A glutamate on a helix, with a tyrosine as its next neighbour, sits at the centre of this site on a putative phosphoglycerate mutase from Brevibacteriaceae. The binder is a nanobody, numbered sequentially along its chain rather than by an antibody scheme. All structures here are modelled, and every verdict on binding is a prediction drawn from them, not a measurement.

Target: MTAQTVILWRHGQTTFNNTGKFQGHIDTELDDSGRAQVRRSAPVIASARPVRIVTSDLRRATQTAAALAELVHIEPESDSRLRETAYGKWEGLTRAEVQQRWPDELTSWTGGNDDPTHGGESRRSSATRVADAIKEYIASTAGGTLVVVGHGGSLRGAVGQLLELPLSSWDRFAVPQNSYWAVLEQRRQGLTLTQFNLGPGVVAD

Starting nanobody: QVQLVESGGGLVQPGRSLRLSCAASGYTISTSAMAWYRQAPGKQRELVASITSNGNTYYADSVKGRFTISRDNGKNTVYLQMNSLKPEDTAVYYCNVAIKDYWGQGTQVTVSS

The glutamate is the target's E136, part of a helical stretch from K135 to S140 that runs into a loop at T141 and A142. Beside it lie the target's strand residues R52, E77, S78 and D79, and the helical R81. The nanobody's CDR2 spans helix and strand, while CDR1 and CDR3 meet the helix and framework L47 rests on the loop. Each variant is compared with the parent sequence, the best design up to that point.

## Positions 50 and 98

S50Q/A98W is predicted to bind far more weakly. In the parent sequence, CDR2's S50 lies against the target's S140 and hydrogen bonds to its backbone, while CDR3's A98 touches the target's A139. The variant has no reliable pose. Larger side chains may crowd the helix, though neither substitution can be blamed individually.

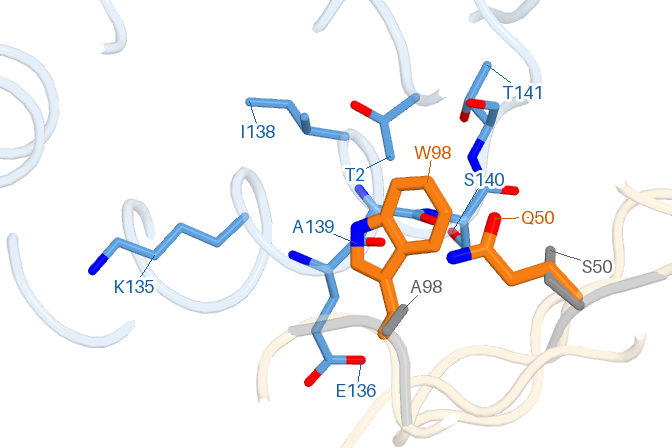
S50Q/A98W laid onto the parent pose near the target's A139 and S140, with old side chains gray, new ones orange and target residues blue. Only one of the repeated predictions is pictured each time, with dashes for its possible hydrogen bonds; only those that persist from model to model count as bonds in the text.

## Leucine at 53

The predicted effect of S53L is strongly negative. S53 in CDR2 hydrogen bonds to the target's R81 and E136, and its backbone also bonds to E136. Leucine has no hydroxyl to offer these charged residues, which may be why the model finds no convincing placement.

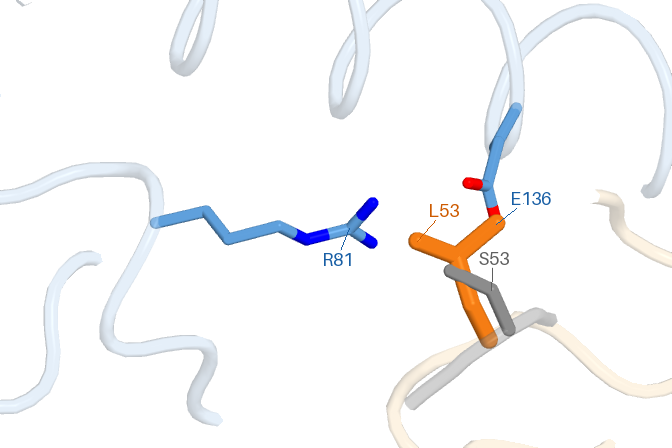
S53L laid onto the parent pose beside the target's R81 and E136.

## Asparagine at 58

Y58N leaves predicted binding about the same. The CDR2 tyrosine rests on the target's R52, T141 and A142, whereas asparagine keeps only R52, and the binder's N56 also loses touch with the target's E77. These contacts appear to contribute little, and the parent sequence stays.

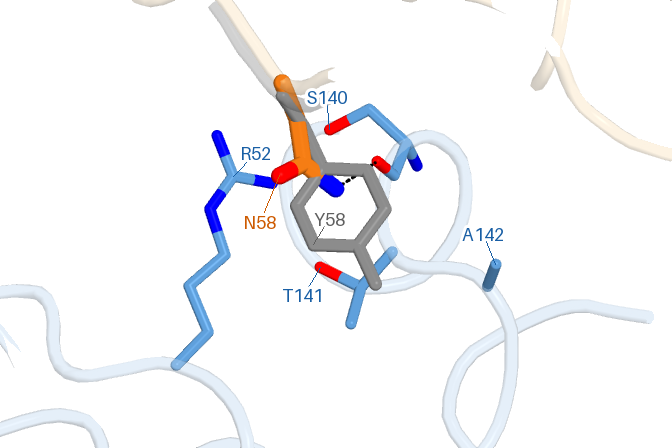
Y58N with the target's R52, S140, T141 and A142.

## Aspartate at 56

N56D is predicted to diminish binding sharply. N56 in CDR2 sits against the target's E77 and hydrogen bonds to Y137 and the backbone of S78. The variant cannot be placed with confidence. Aspartate keeps the shape but loses the amide's hydrogen bond donor and brings negative charge near the target's E77 and D79, either of which could be responsible.

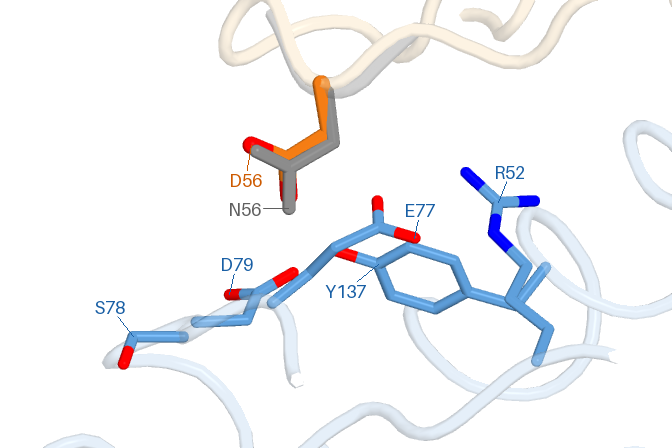
N56D laid onto the parent pose among the target's E77, S78, D79 and Y137.

## Lysine at 54

With N54K, the nanobody is predicted to bind much more weakly, and its pose becomes uncertain. N54 in CDR2 hydrogen bonds to the target's D79. Lysine might seem a natural partner for that acid, but it is probably too long for the same geometry, and the target's positive R81 is close by.

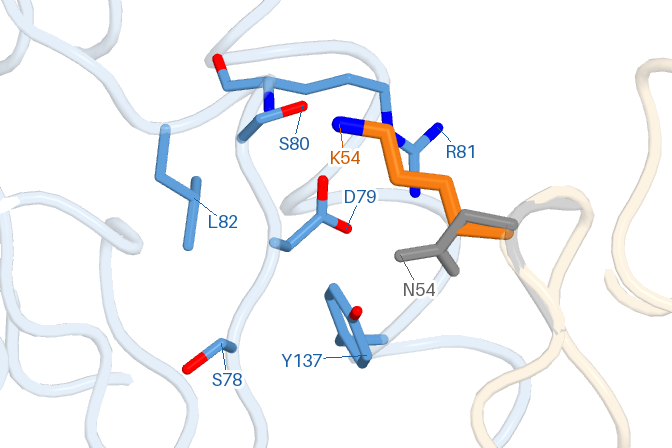
N54K laid onto the parent pose near the target's S78, D79 and R81.

## Tyrosine at 53

S53Y also has a large negative predicted effect. Tyrosine retains a hydroxyl, but at the far end of a ring, where it is unlikely to reproduce serine's bonds to the target's R81 and E136. No dependable pose emerges. Together with leucine, this suggests the position needs a short polar side chain.

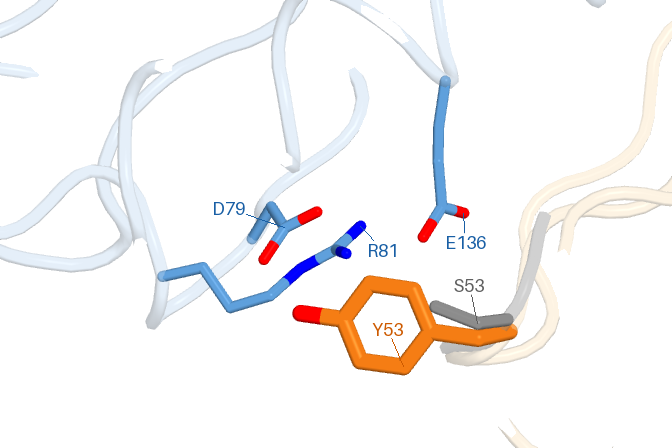
S53Y laid onto the parent pose by the target's D79, R81 and E136.

## Serine at 98

A98S is predicted to bind far more weakly, with no trustworthy pose. The substitution only adds a hydroxyl where the binder's alanine meets the target's A139. A polar group may be poorly satisfied in this nonpolar contact, although that hardly explains the size of the loss.

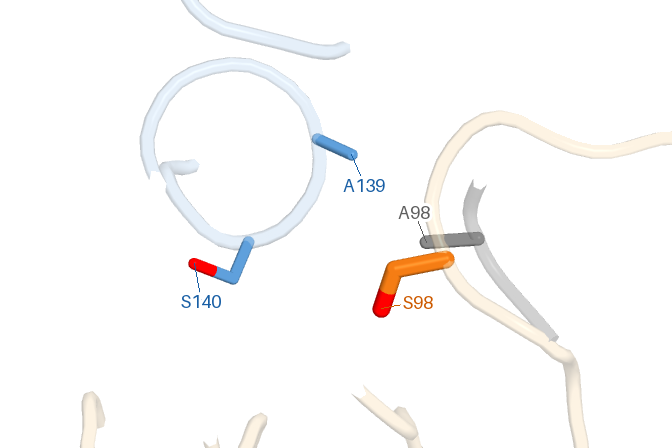
A98S laid onto the parent pose facing the target's A139 and S140.

## Serine at 57

For T57S, the predicted effect is essentially neutral. Both threonine and serine at this CDR2 position only graze the target's R52 and E77, so the missing methyl has little interface to disturb. The parent sequence keeps threonine.

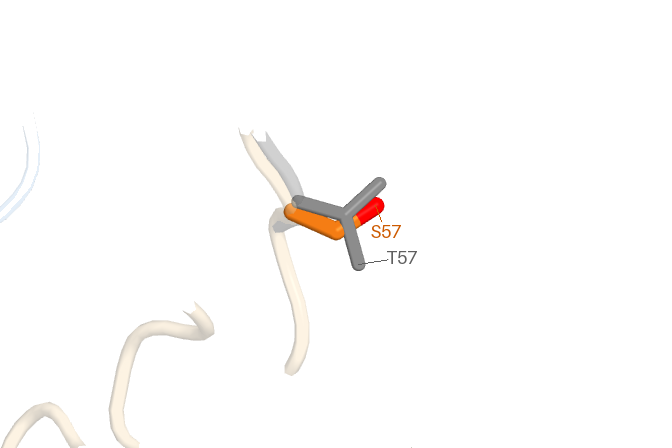
T57S, with no target residue near enough to be drawn.

## Threonine at 99

I99T is predicted to boost binding greatly, and the variant becomes the parent sequence. This CDR3 residue lies against the target's K135 and E136 both before and after, so the contacts alone do not explain the gain. A smaller, more polar side chain plausibly suits those charged neighbours better than isoleucine.

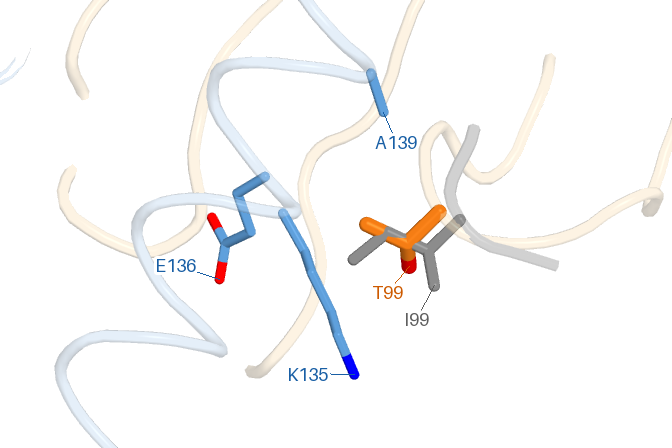
I99T with the target's K135, E136 and A139.

## Positions 32 and 56, leucine and lysine

S32L/N56K has a strongly negative predicted effect and yields no credible pose. S32 in CDR1 only brushes the target's E136, while N56 bonds to the target's S78 and Y137. Losing the asparagine is the likelier cause, despite lysine's potential attraction to the target's E77, but the leucine's share is unknown.

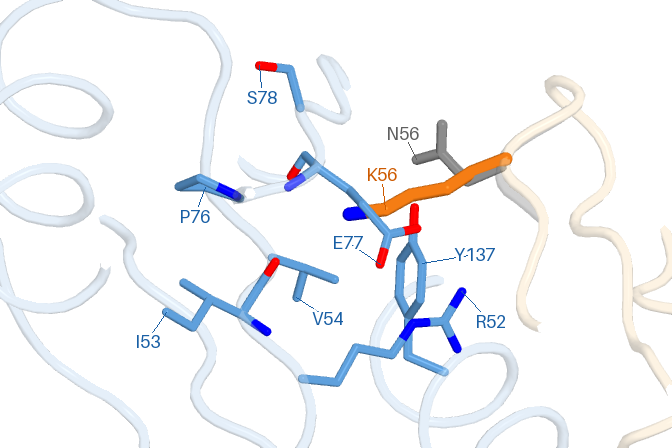
N56K laid onto the parent pose near the target's R52, E77, S78 and Y137.

## Positions 32 and 56, lysine and aspartate

S32K/N56D is predicted to bind much more weakly. It exchanges serine's glancing contact with the target's E136 for a possible charge pair, but again removes the amide that bonds to the target's S78 and Y137, and the pose is unresolved. N56D was already damaging alone, so all that can be said of S32K is that it does not compensate.

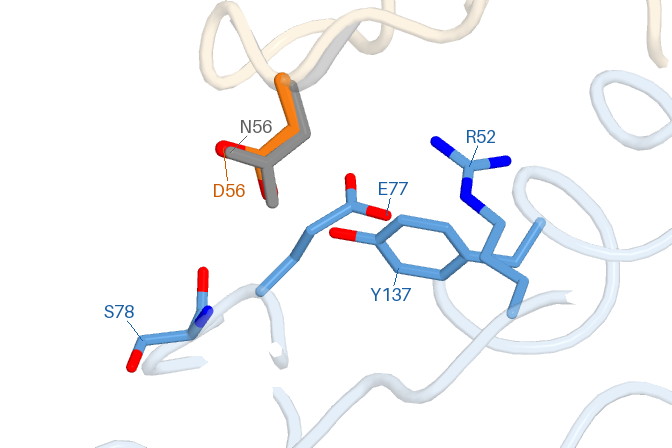
N56D laid onto the parent pose with the target's R52, E77, S78 and Y137.

## Isoleucine at 33

A33I is predicted to diminish binding severely. A33 in CDR1 sits directly against the target's E136, and with isoleucine the model settles on no firm arrangement. The branched side chain probably needs more room than the helix leaves.

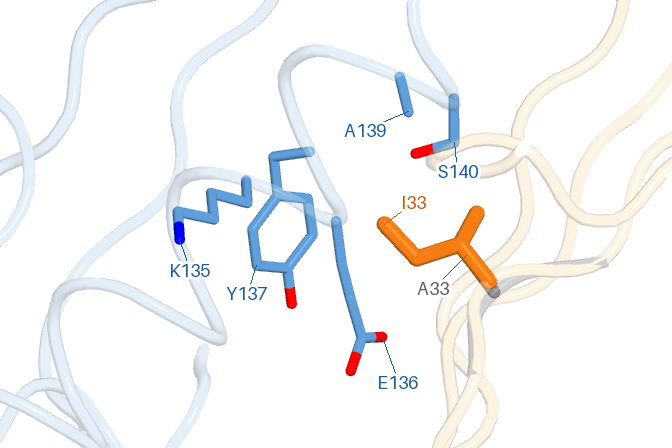
A33I laid onto the parent pose against the target's E136, Y137 and S140.

## Phenylalanine at 99

T99F brings a large negative predicted effect and an unreliable pose. It replaces the threonine lying against the target's K135 and E136 with a big nonpolar ring. Predicted binding thus favors threonine over both isoleucine and phenylalanine, consistent with a preference for small size, polarity or both.

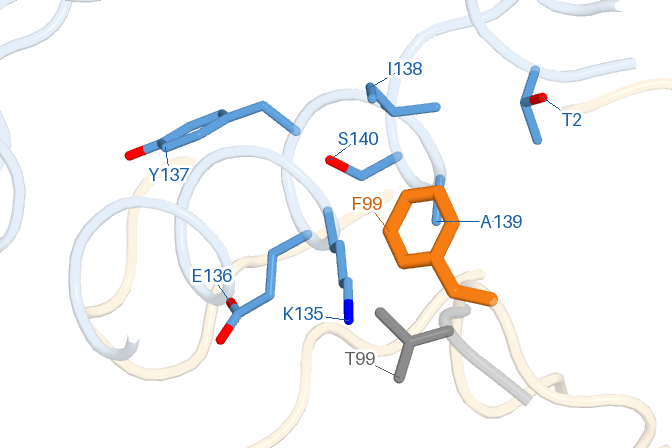
T99F laid onto the parent pose near the target's K135, E136 and A139.

## Positions 56 and 98

N56R/A98I is predicted to bind far more weakly, and the model cannot position it reliably. Arginine displaces the amide bonded to the target's S78 and Y137, and isoleucine enlarges the residue facing the target's A139. Each position has already proved sensitive alone, so either could account for the result.

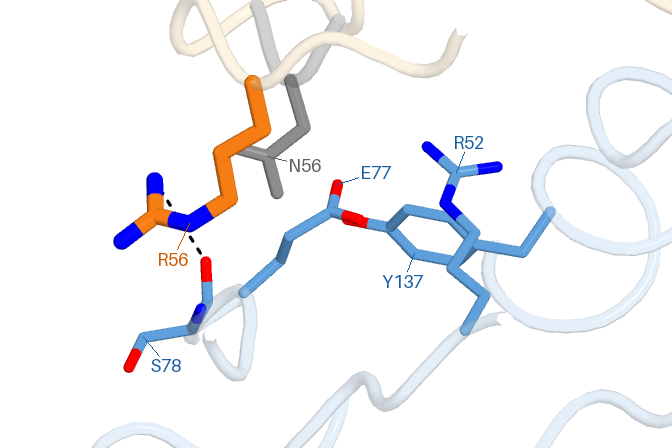
N56R with the target's R52, E77, S78 and Y137.

## Serine at 52

The predicted effect of T52S is steeply negative. The binder's T52, in CDR2, leans on the target's Y137. Serine keeps the hydroxyl but drops the methyl, and the pose is no longer secure, which suggests that nonpolar contact with the ring is what matters.

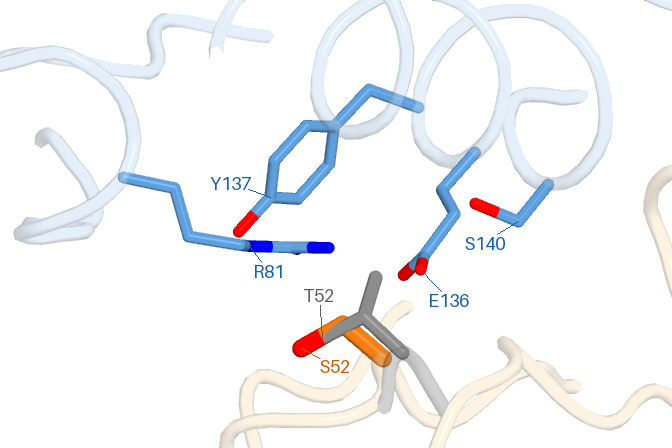
T52S with the target's R81, E136, Y137 and S140.

## Valine at 52

T52V is predicted to bind more tightly and is carried forward. Valine swaps the hydroxyl for a methyl and touches the target's E136 as well as Y137. The binder's L47 gains contact with the target's S140, and its N54 gains a hydrogen bond to the target's S78 backbone. Read alongside serine, this points to a space best filled by a branched nonpolar side chain.

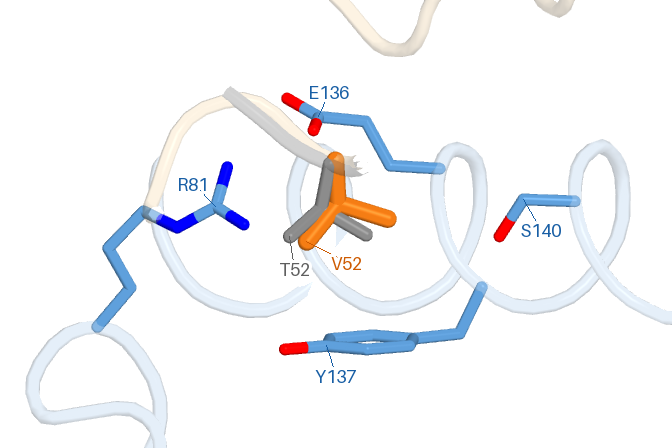
T52V with the target's R81, E136, Y137 and S140.

## Positions 50 and 57

S50A/T57I is predicted to boost binding, and both substitutions join the parent sequence. Alanine still lies against the target's S140 but gives up serine's hydrogen bond to that residue's backbone, so the bond appears dispensable. Isoleucine, like threonine, scarcely reaches the target's R52 and E77, and the binder's Y58 loses contact with the target's R52. The contacts do not explain the gain, and neither substitution is tested alone.

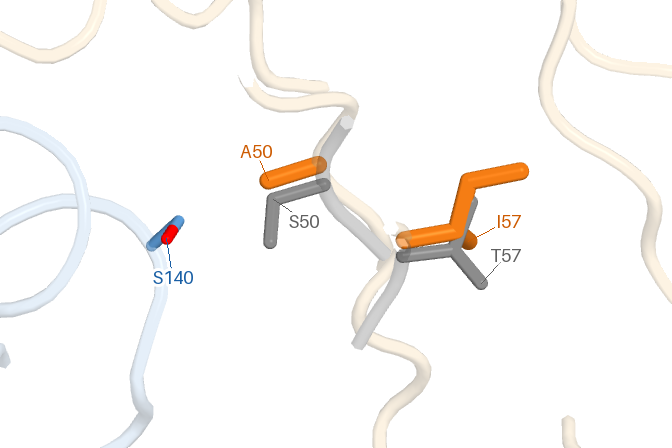
S50A/T57I with the target's S140.

## Phenylalanine at 58

Y58F makes no appreciable difference to predicted binding. The tyrosine now rests on the target's S140, T141 and A142, and phenylalanine keeps S140 and A142 while losing T141. As with asparagine, the position looks tolerant, and tyrosine stays.

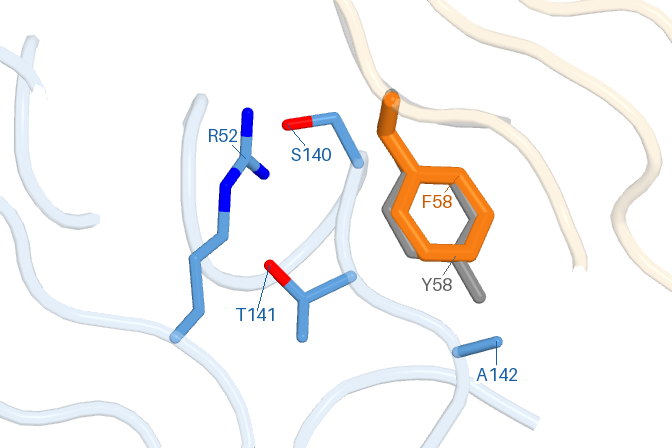
Y58F with the target's R52, S140, T141 and A142.

The best design overall carries S50A/T52V/T57I/I99T. It has a confidently modelled interface and is predicted to bind far more tightly than the starting nanobody.

Final nanobody: QVQLVESGGGLVQPGRSLRLSCAASGYTISTSAMAWYRQAPGKQRELVAAIVSNGNIYYADSVKGRFTISRDNGKNTVYLQMNSLKPEDTAVYYCNVATKDYWGQGTQVTVSS

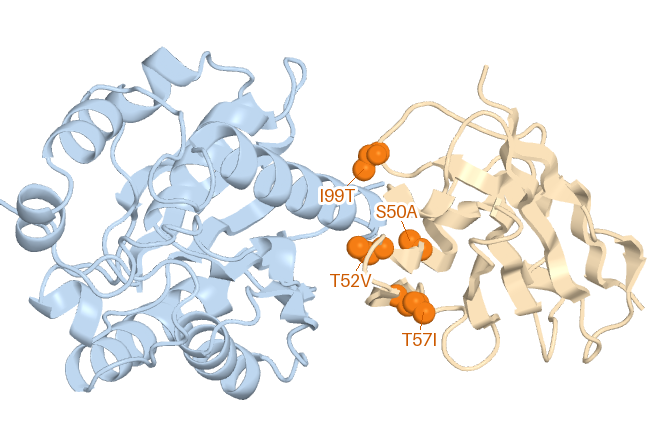
The whole final complex, with the target pale blue, the binder pale orange and the side chains that differ from the start as orange spheres.

Against this target, the predictions favor a compact polar CDR2 tip. In the final model, the binder's S53 hydrogen bonds to the target's R81 and E136, its N54 to the target's D79, Y137 and S78 backbone, and its N56 to the target's Y137 and S78 backbone. Bulk at binder position 53 and charge at 54 or 56 are best avoided, even where a charge looks complementary.

Along the target's helix, the predictions favor small, closely fitting binder side chains: valine at 52 against Y137, alanine at 33 against E136, alanine at 98 against A139, and threonine at 99 beside K135 and E136. Every variant that enlarges position 33, 98 or 99 is predicted to bind much more weakly, as is serine at 52 or 98. Alanine at binder position 50 and isoleucine at 57 are supported only as a pair, while 57 and 58 appear to offer the most freedom.